Q: What surface does this nanobody cover on its target, a bacterial DUF3088 domain-containing protein?

Target: MAAKDRLFVLDIDYADPAFAPRRFYCKDSVTVEGLLALFPERAGHIELVRVPWPRPRAAVVEALGEANQNLPALAFAEGGFANDIEAVLAALHTRHGFPERHP

Starting nanobody: QVQLVESGGGLVQTGGSLRLSCAASGRTSSIYGMGWFRQAPGKEREFVSSIRWSDGTTFYANSVKGRFTISRDNAKNTVYLQMNSLKAEDTAVYYCAASPFNVPEDTEERDFYYWGQGTQVTVSS

Predicted complex (target, then binder):
Amino acid sequence: MAAKDRLFVLDIDYADPAFAPRRFYCKDSVTVEGLLALFPERAGHIELVRVPWPRPRAAVVEALGEANQNLPALAFAEGGFANDIEAVLAALHTRHGFPERHP
Amino acid sequence: QVQLVESGGGLVQTGGSLRLSCAASGRTSSIYGMGWFRQAPGKEREFVSSIRWSDGTTFYANSVKGRFTISRDNAKNTVYLQMNSLKAEDTAVYYCAASPFNVPEDTEERDFYYWGQGTQVTVSS
């Protein structure tokens, strides 16, 4: 059937070996996942993919290429992507009707 | 934040030419393409032309192919729409638009996030 846009986010609560034993979350991943949680009717057209922090991020590489592993990222069903937070939020607005971030 | 300012609209006779300009300012490094849409009274806004930043590829609506040419200024964040052989059906408000997305074709309205205020083009006999 028609493919959905895929929203790649970092798993919440991960380790970075450079800062062991501390645990982290990604602020931008939490932001976009929060939008999906708060607007479920809009979120129903998006496949959420949670990705472990360490690189290489195989699912992201497969979808967007090795050079584009920054998250969160939105892979468009018809091809193309947004992979910085400003572009991701813009795409969620124009493609899926989410509200815009307050300036 | 990206701001777009159109200029060059006006009144022109059928068969004439007009050149529209759109200057982008602000966070222009986040732009992956720019284009033009138009809206005639009582009609939905429609795609006219676009140019992709990554490789300079241009796209045109069938109704304007061969008559309109989109180009960009290499030294500036400015795009132009050269409109030749103008017809009455080209009368519309022309909107400049910019995309922050890495897409294969910038031909759909949802691909564009930033929009100008529009400039009126009127083609009279």

A: Its CDR3 loop lies across a helix and neighbouring strands near the target's C-terminus. Numbering is sequential along each chain, not an antibody scheme. All structures and outcomes here come from prediction, not experiment. Replacements are always in the nanobody, and each mutant is built on and compared with the baseline, the best design so far.

Q: N102 lies against target F81, their backbones hydrogen-bonded, while D106 has no lasting contact. Suppose N102->Y and D106->Y were present. Would predicted binding be poorer?

A: No, far better, and both enter the baseline. Y102 keeps the same contacts, and Y106 stays off the target. An aromatic neighbour may suit F81, though neither replacement is isolated.

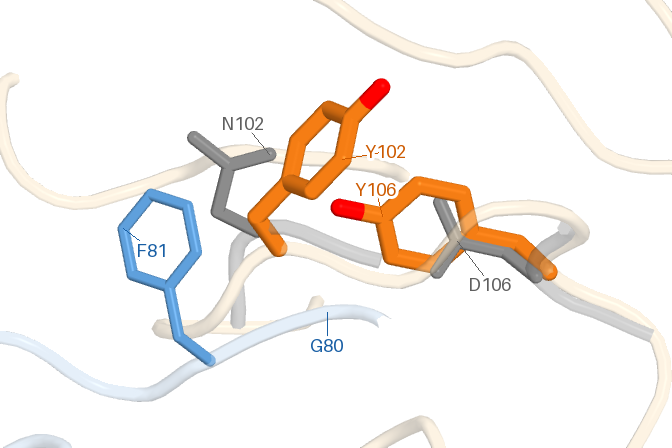
N102->Y and D106->Y with target G80 and F81, with old side chains gray, new ones orange and target residues blue. Dashes in these pictures mark polar contacts in a single prediction; the discussion ignores those that don't recur across predictions.

Q: R27 in CDR1 grazes target E86, and P100 rests on target A87. R110 forms a salt bridge with target E78, hydrogen-bonds to T94's backbone and lies along T94 and the like-charged R95. Are R27->L, P100->E and R110->Y deleterious?

A: Yes, severely, by prediction. No reliable pose emerges. Losing the salt bridge and adding an acid near target E86 are both plausible causes.

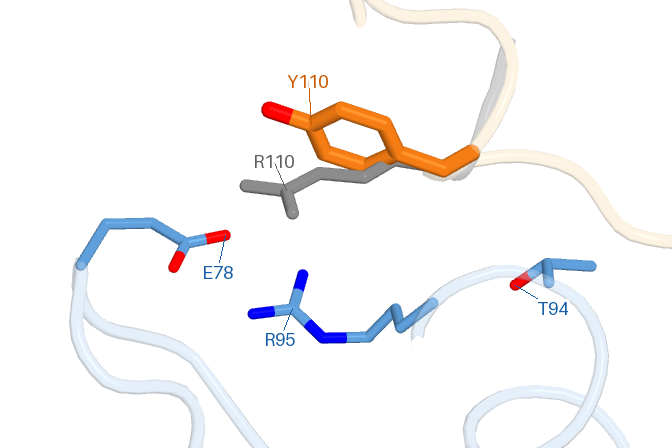
R110->Y with target E78, T94 and R95.

Q: F101 touches target F76, A82, A90 and A91, and P104 touches target G79. Hypothetically, would F101->M and P104->V make binding worse or better?

A: Better, in the prediction, so both are kept. M101 retains F76 and A91, V104 retains G79, and nanobody V103 leaves F76. Flexible methionine may fit this hydrophobic patch more comfortably than a rigid ring.

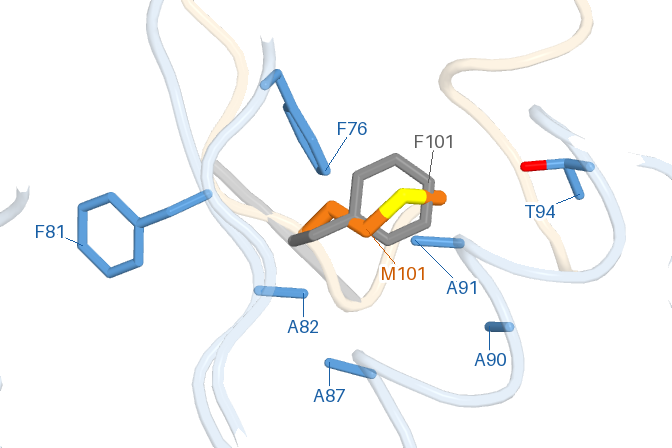
F101->M with target F76, A82, A90 and A91.

Q: R110 bridges to target E78. Y113 touches target A90, H93 and E100, hydrogen-bonding to the last. Suppose R110->Y and Y113->H were present. Would the nanobody bind more poorly?

A: Yes, far more poorly, as modelled, and its placement becomes uncertain. Tyrosine lacks the charge for E78, and the shorter histidine may miss E100.

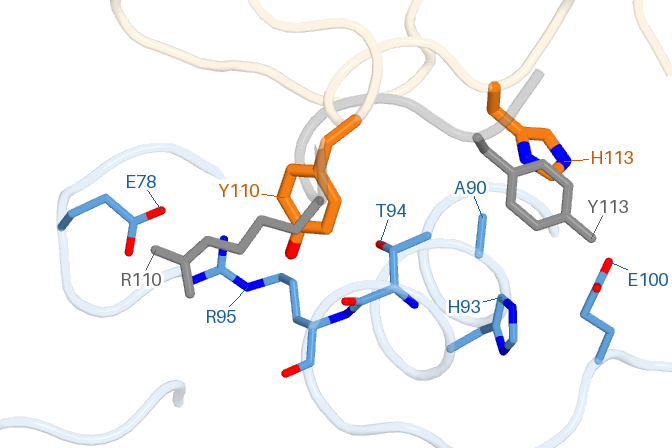
R110->Y and Y113->H with target E78, H93, T94 and E100.

Q: M101 touches target F76 and A91, Y102 pairs with target F81, and Y114 brushes target E86. Are M101->I, Y102->I and Y114->N deleterious?

A: Yes, the predicted loss is large. Without a trustworthy pose, contacts cannot explain it, though adjacent branched isoleucines might fit poorly.

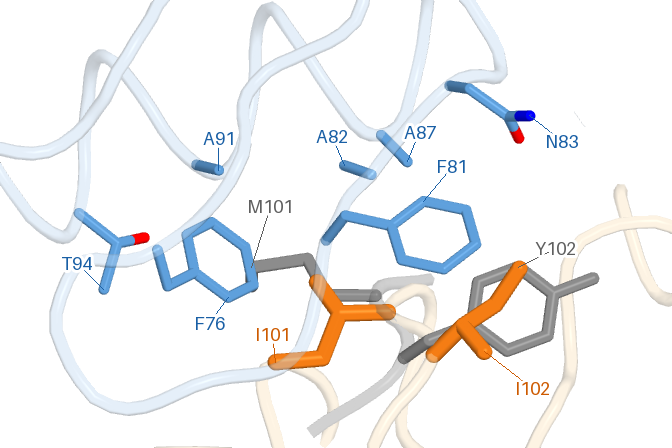
M101->I and Y102->I with target F76, F81 and A91.

Q: From those same contacts at 101 and 102, would the reversions M101->F and Y102->N make binding worse or better?

A: Much worse, the prediction says. F101 adds target A87 and A90, and N102 keeps the backbone bond, but V104 loses target G79 and R110 lies less closely against target T94. The ring may displace the loop.

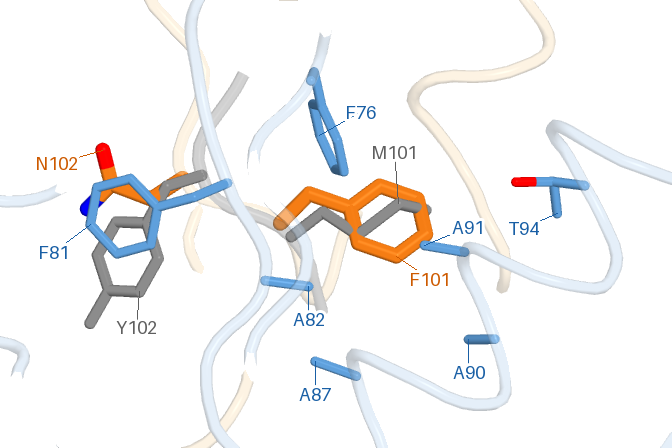
M101->F and Y102->N with target F76, F81, A87 and A90.

Q: In this baseline R27 forms a salt bridge with target E86, which Y114 skims, and P100 touches target A87. Suppose R27->W, P100->V and Y114->S were present. Would binding be poorer?

A: Yes, it is expected to be far poorer. V100 keeps A87 and M101 gains target A90, but W27 and S114 make no persistent contact. Leaving E86 without these partners may be the cost.

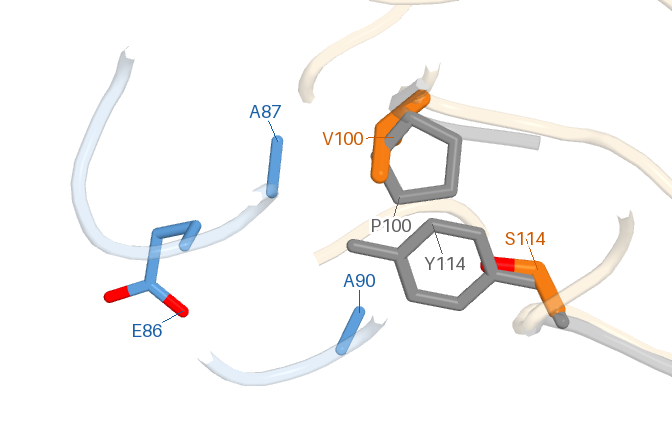
P100->V and Y114->S with target E86, A87 and A90.

Q: Y32 in CDR1 has no stable contact, while Y113 reaches target A90, H93 and E100. Are Y32->K and Y113->L deleterious?

A: Yes, a predicted setback. K32 also stays clear, and L113 touches target E86 and A90. Losing H93 and the E100 hydrogen bond probably outweighs the gains, including a salt bridge from R27 to target D84.

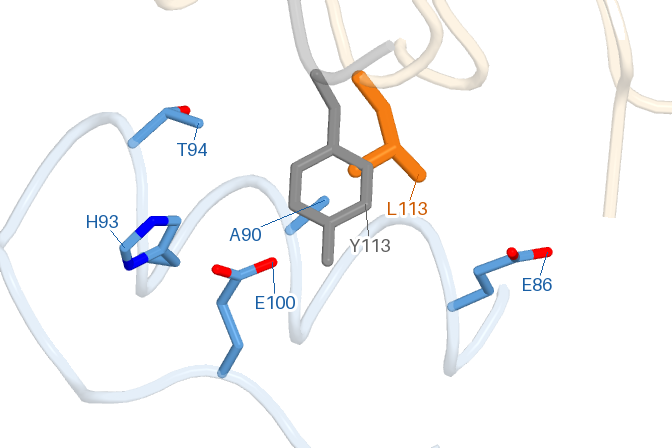
Y113->L with target E86, A90, H93 and E100.

Q: Y102, R110 and Y113 hold target F81, E78 and E100, respectively. Hypothetically, would Y102->Q, R110->H and Y113->N make binding worse or better?

A: Far worse, as computed, with no dependable pose. Shedding two aromatic rings and a salt bridge probably removes too much support.

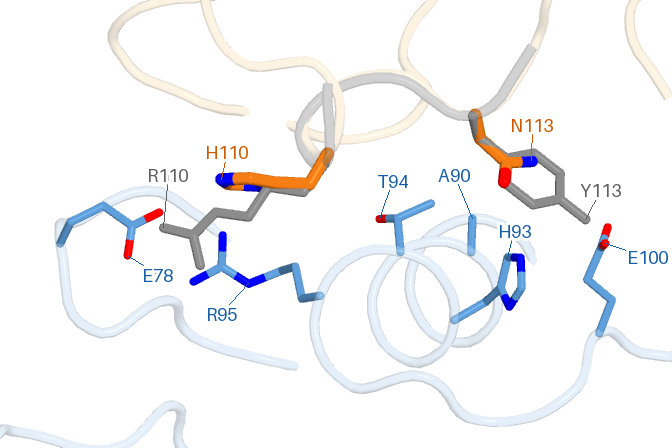
R110->H and Y113->N with target E78, R95 and E100.

Q: Suppose R110->H and Y113->A were present, at those same contacts with target E78 and E100. Would binding be poorer?

A: Yes, plainly poorer in the model. H110 keeps target T94 and R95 but loses the salt bridge, and A113 only grazes target A90. Nanobody D111 also approaches E78, possibly adding repulsion.

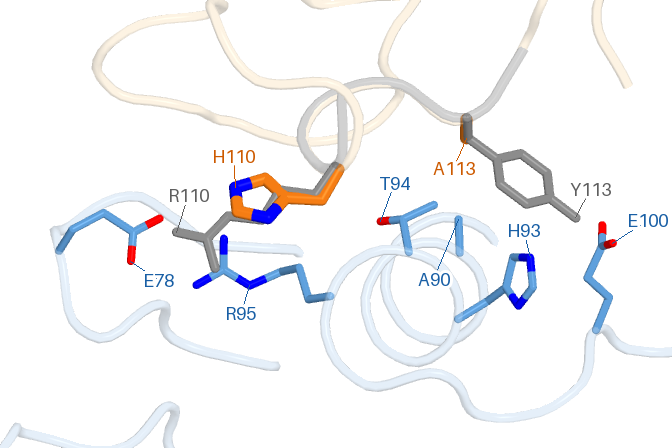
R110->H and Y113->A with target E78, A90, T94 and R95.

Q: R27 bridges to target E86, Y32 sits off the interface, and P100 touches target A87. Are R27->K, Y32->K and P100->I deleterious?

A: No, they are predicted to be advantageous, and all three join the baseline. K27 only brushes E86 and K32 stays away, but I100 spans target E86, A87 and A90, and M101 gains A90. Fuller coverage of the helix may explain the improvement, though I100 is not tested alone.

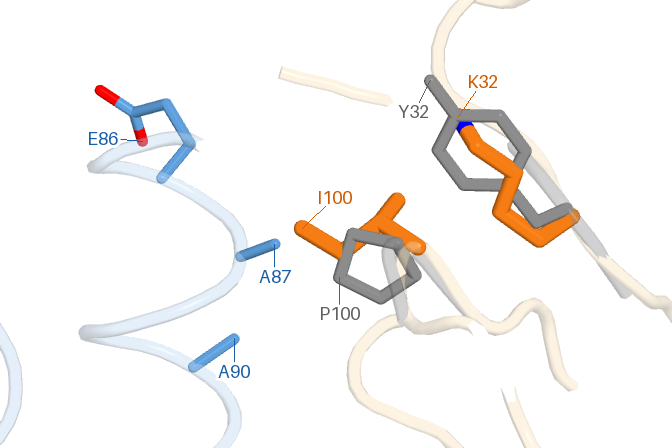
P100->I and Y32->K with target E86, A87 and A90.

Q: I100 covers that helix, R110 pairs with target E78, and F112 skims target T94. Hypothetically, would I100->L, R110->E and F112->R make binding worse or better?

A: Much worse, by prediction, and no convincing pose forms. Charge is a likely reason: E110 would face the acidic E78, and R112 could approach target R95.

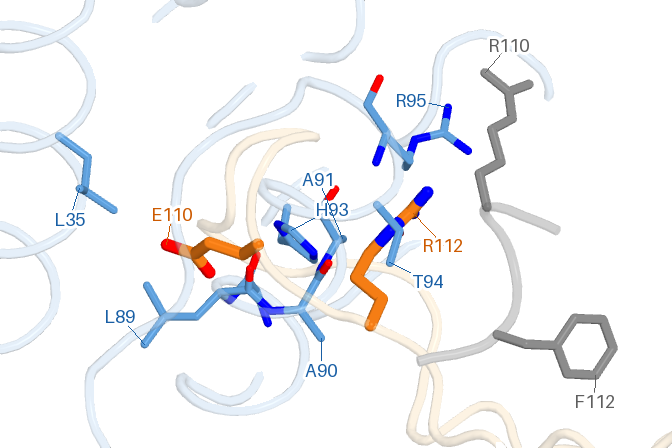
R110->E and F112->R, overlaid on the baseline's pose, with target H93, T94 and R95.

Q: M101 now touches target F76, A90 and A91, and F112 brushes target T94. Suppose M101->F and F112->L were present. Would binding be poorer?

A: Yes, the modelled drop is large. F101 adds target A87, and L112 drifts clear. Despite some gains elsewhere, I100 loses target A90, V104 loses target G79, and R110 loses its hydrogen bond to T94. Again the ring seems to unseat its neighbours.

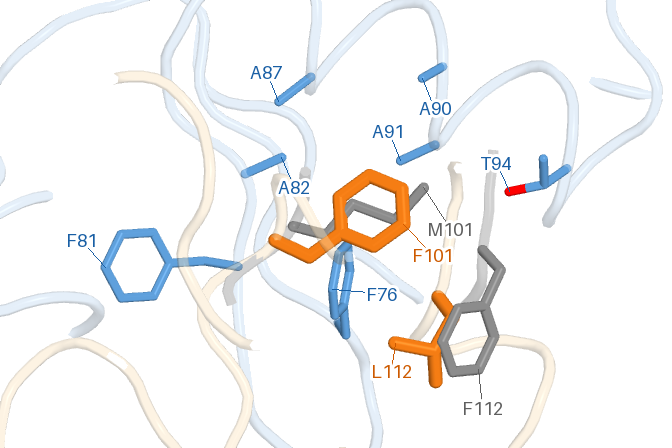
M101->F and F112->L with target F76, A87, A90 and T94.

Q: Y102 lies against target F81, and Y113 reaches target A90, H93 and E100. Are Y102->N and Y113->N deleterious?

A: Yes, they are expected to weaken binding. N102 preserves the F81 contacts, but N113 keeps only A90, which M101 loses. Asparagine at 113 is probably too short for H93 and E100.

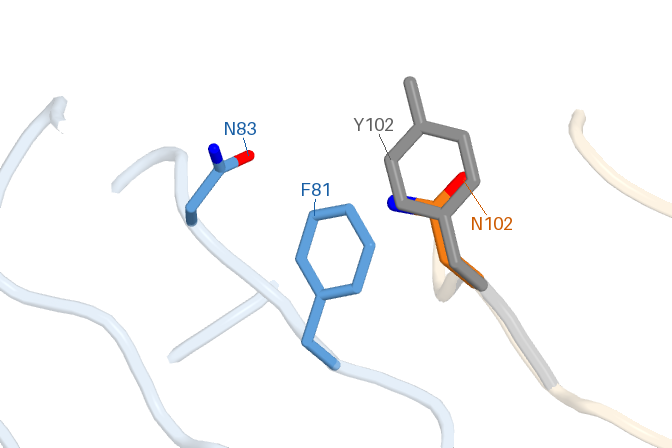
Y102->N with target F81 and N83.

Q: With M101 on target F76, A90 and A91, and Y113 bonded to target E100, would M101->Y and Y113->L make binding worse or better?

A: Far worse, as predicted. Y101 trades A90 for target A82 and A87, and L113 touches only A90. I100, V104 and R110 lose the same contacts as with M101->F and F112->L, suggesting that a ring at 101 is the shared problem.

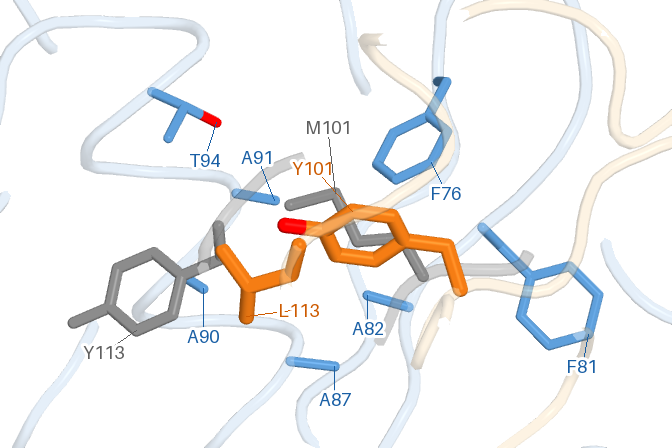
M101->Y and Y113->L with target F76, A82, A87 and A90.

Q: R110 and Y113 still engage target E78 and E100. Suppose R110->H and Y113->V were present. Would binding be poorer?

A: Yes, poorer in the prediction. H110 keeps target T94 and R95, V113 touches only target A90, and I100 loses A90. Nanobody D111 again nears E78. The missing salt bridge and E100 hydrogen bond probably contribute.

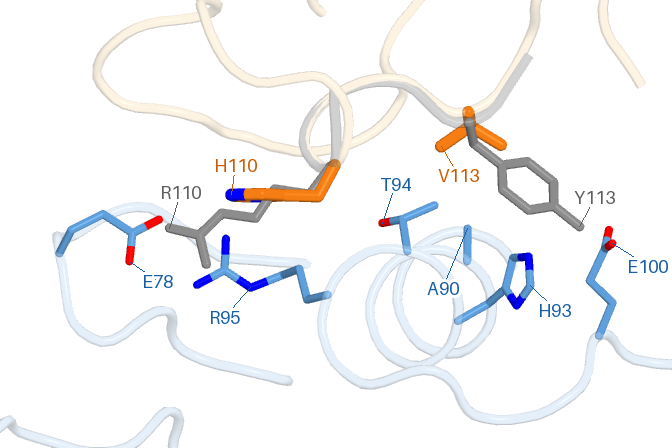
R110->H and Y113->V with target E78, A90, T94 and E100.

Q: Which design is best overall?

A: The one carrying R27->K, Y32->K, P100->I, F101->M, N102->Y, P104->V and D106->Y. It is predicted to bind far better than the start, with a confidently modelled interface.

Final nanobody: QVQLVESGGGLVQTGGSLRLSCAASGKTSSIKGMGWFRQAPGKEREFVSSIRWSDGTTFYANSVKGRFTISRDNAKNTVYLQMNSLKAEDTAVYYCAASIMYVVEYTEERDFYYWGQGTQVTVSS

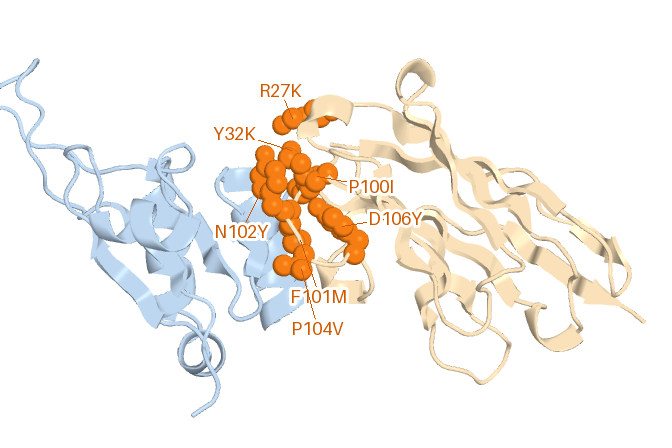
The final complex, with the target pale blue, the nanobody pale orange and side chains that differ from the start as orange spheres.

Q: What does this target want from a binder?

A: The predictions favor hydrophobic coverage alongside specific polar contacts, all from CDR3. Nonpolar I100 and flexible M101 cover the target's alanine-rich helix face, with M101 reaching target F76. Aromatic Y102 sits against target F81, backbone bonded to backbone, and compact V104 meets target G79. R110 supplies a long, positive side chain for target E78, and Y113 offers a ring for target A90 and H93 and a hydroxyl for target E100.

The predictions disfavor rings at 101, even though they touch more of the target, along with loss of the positive charge at 110 and smaller side chains at 102 or 113. Because replacements always come in groups, each of these preferences is an inference.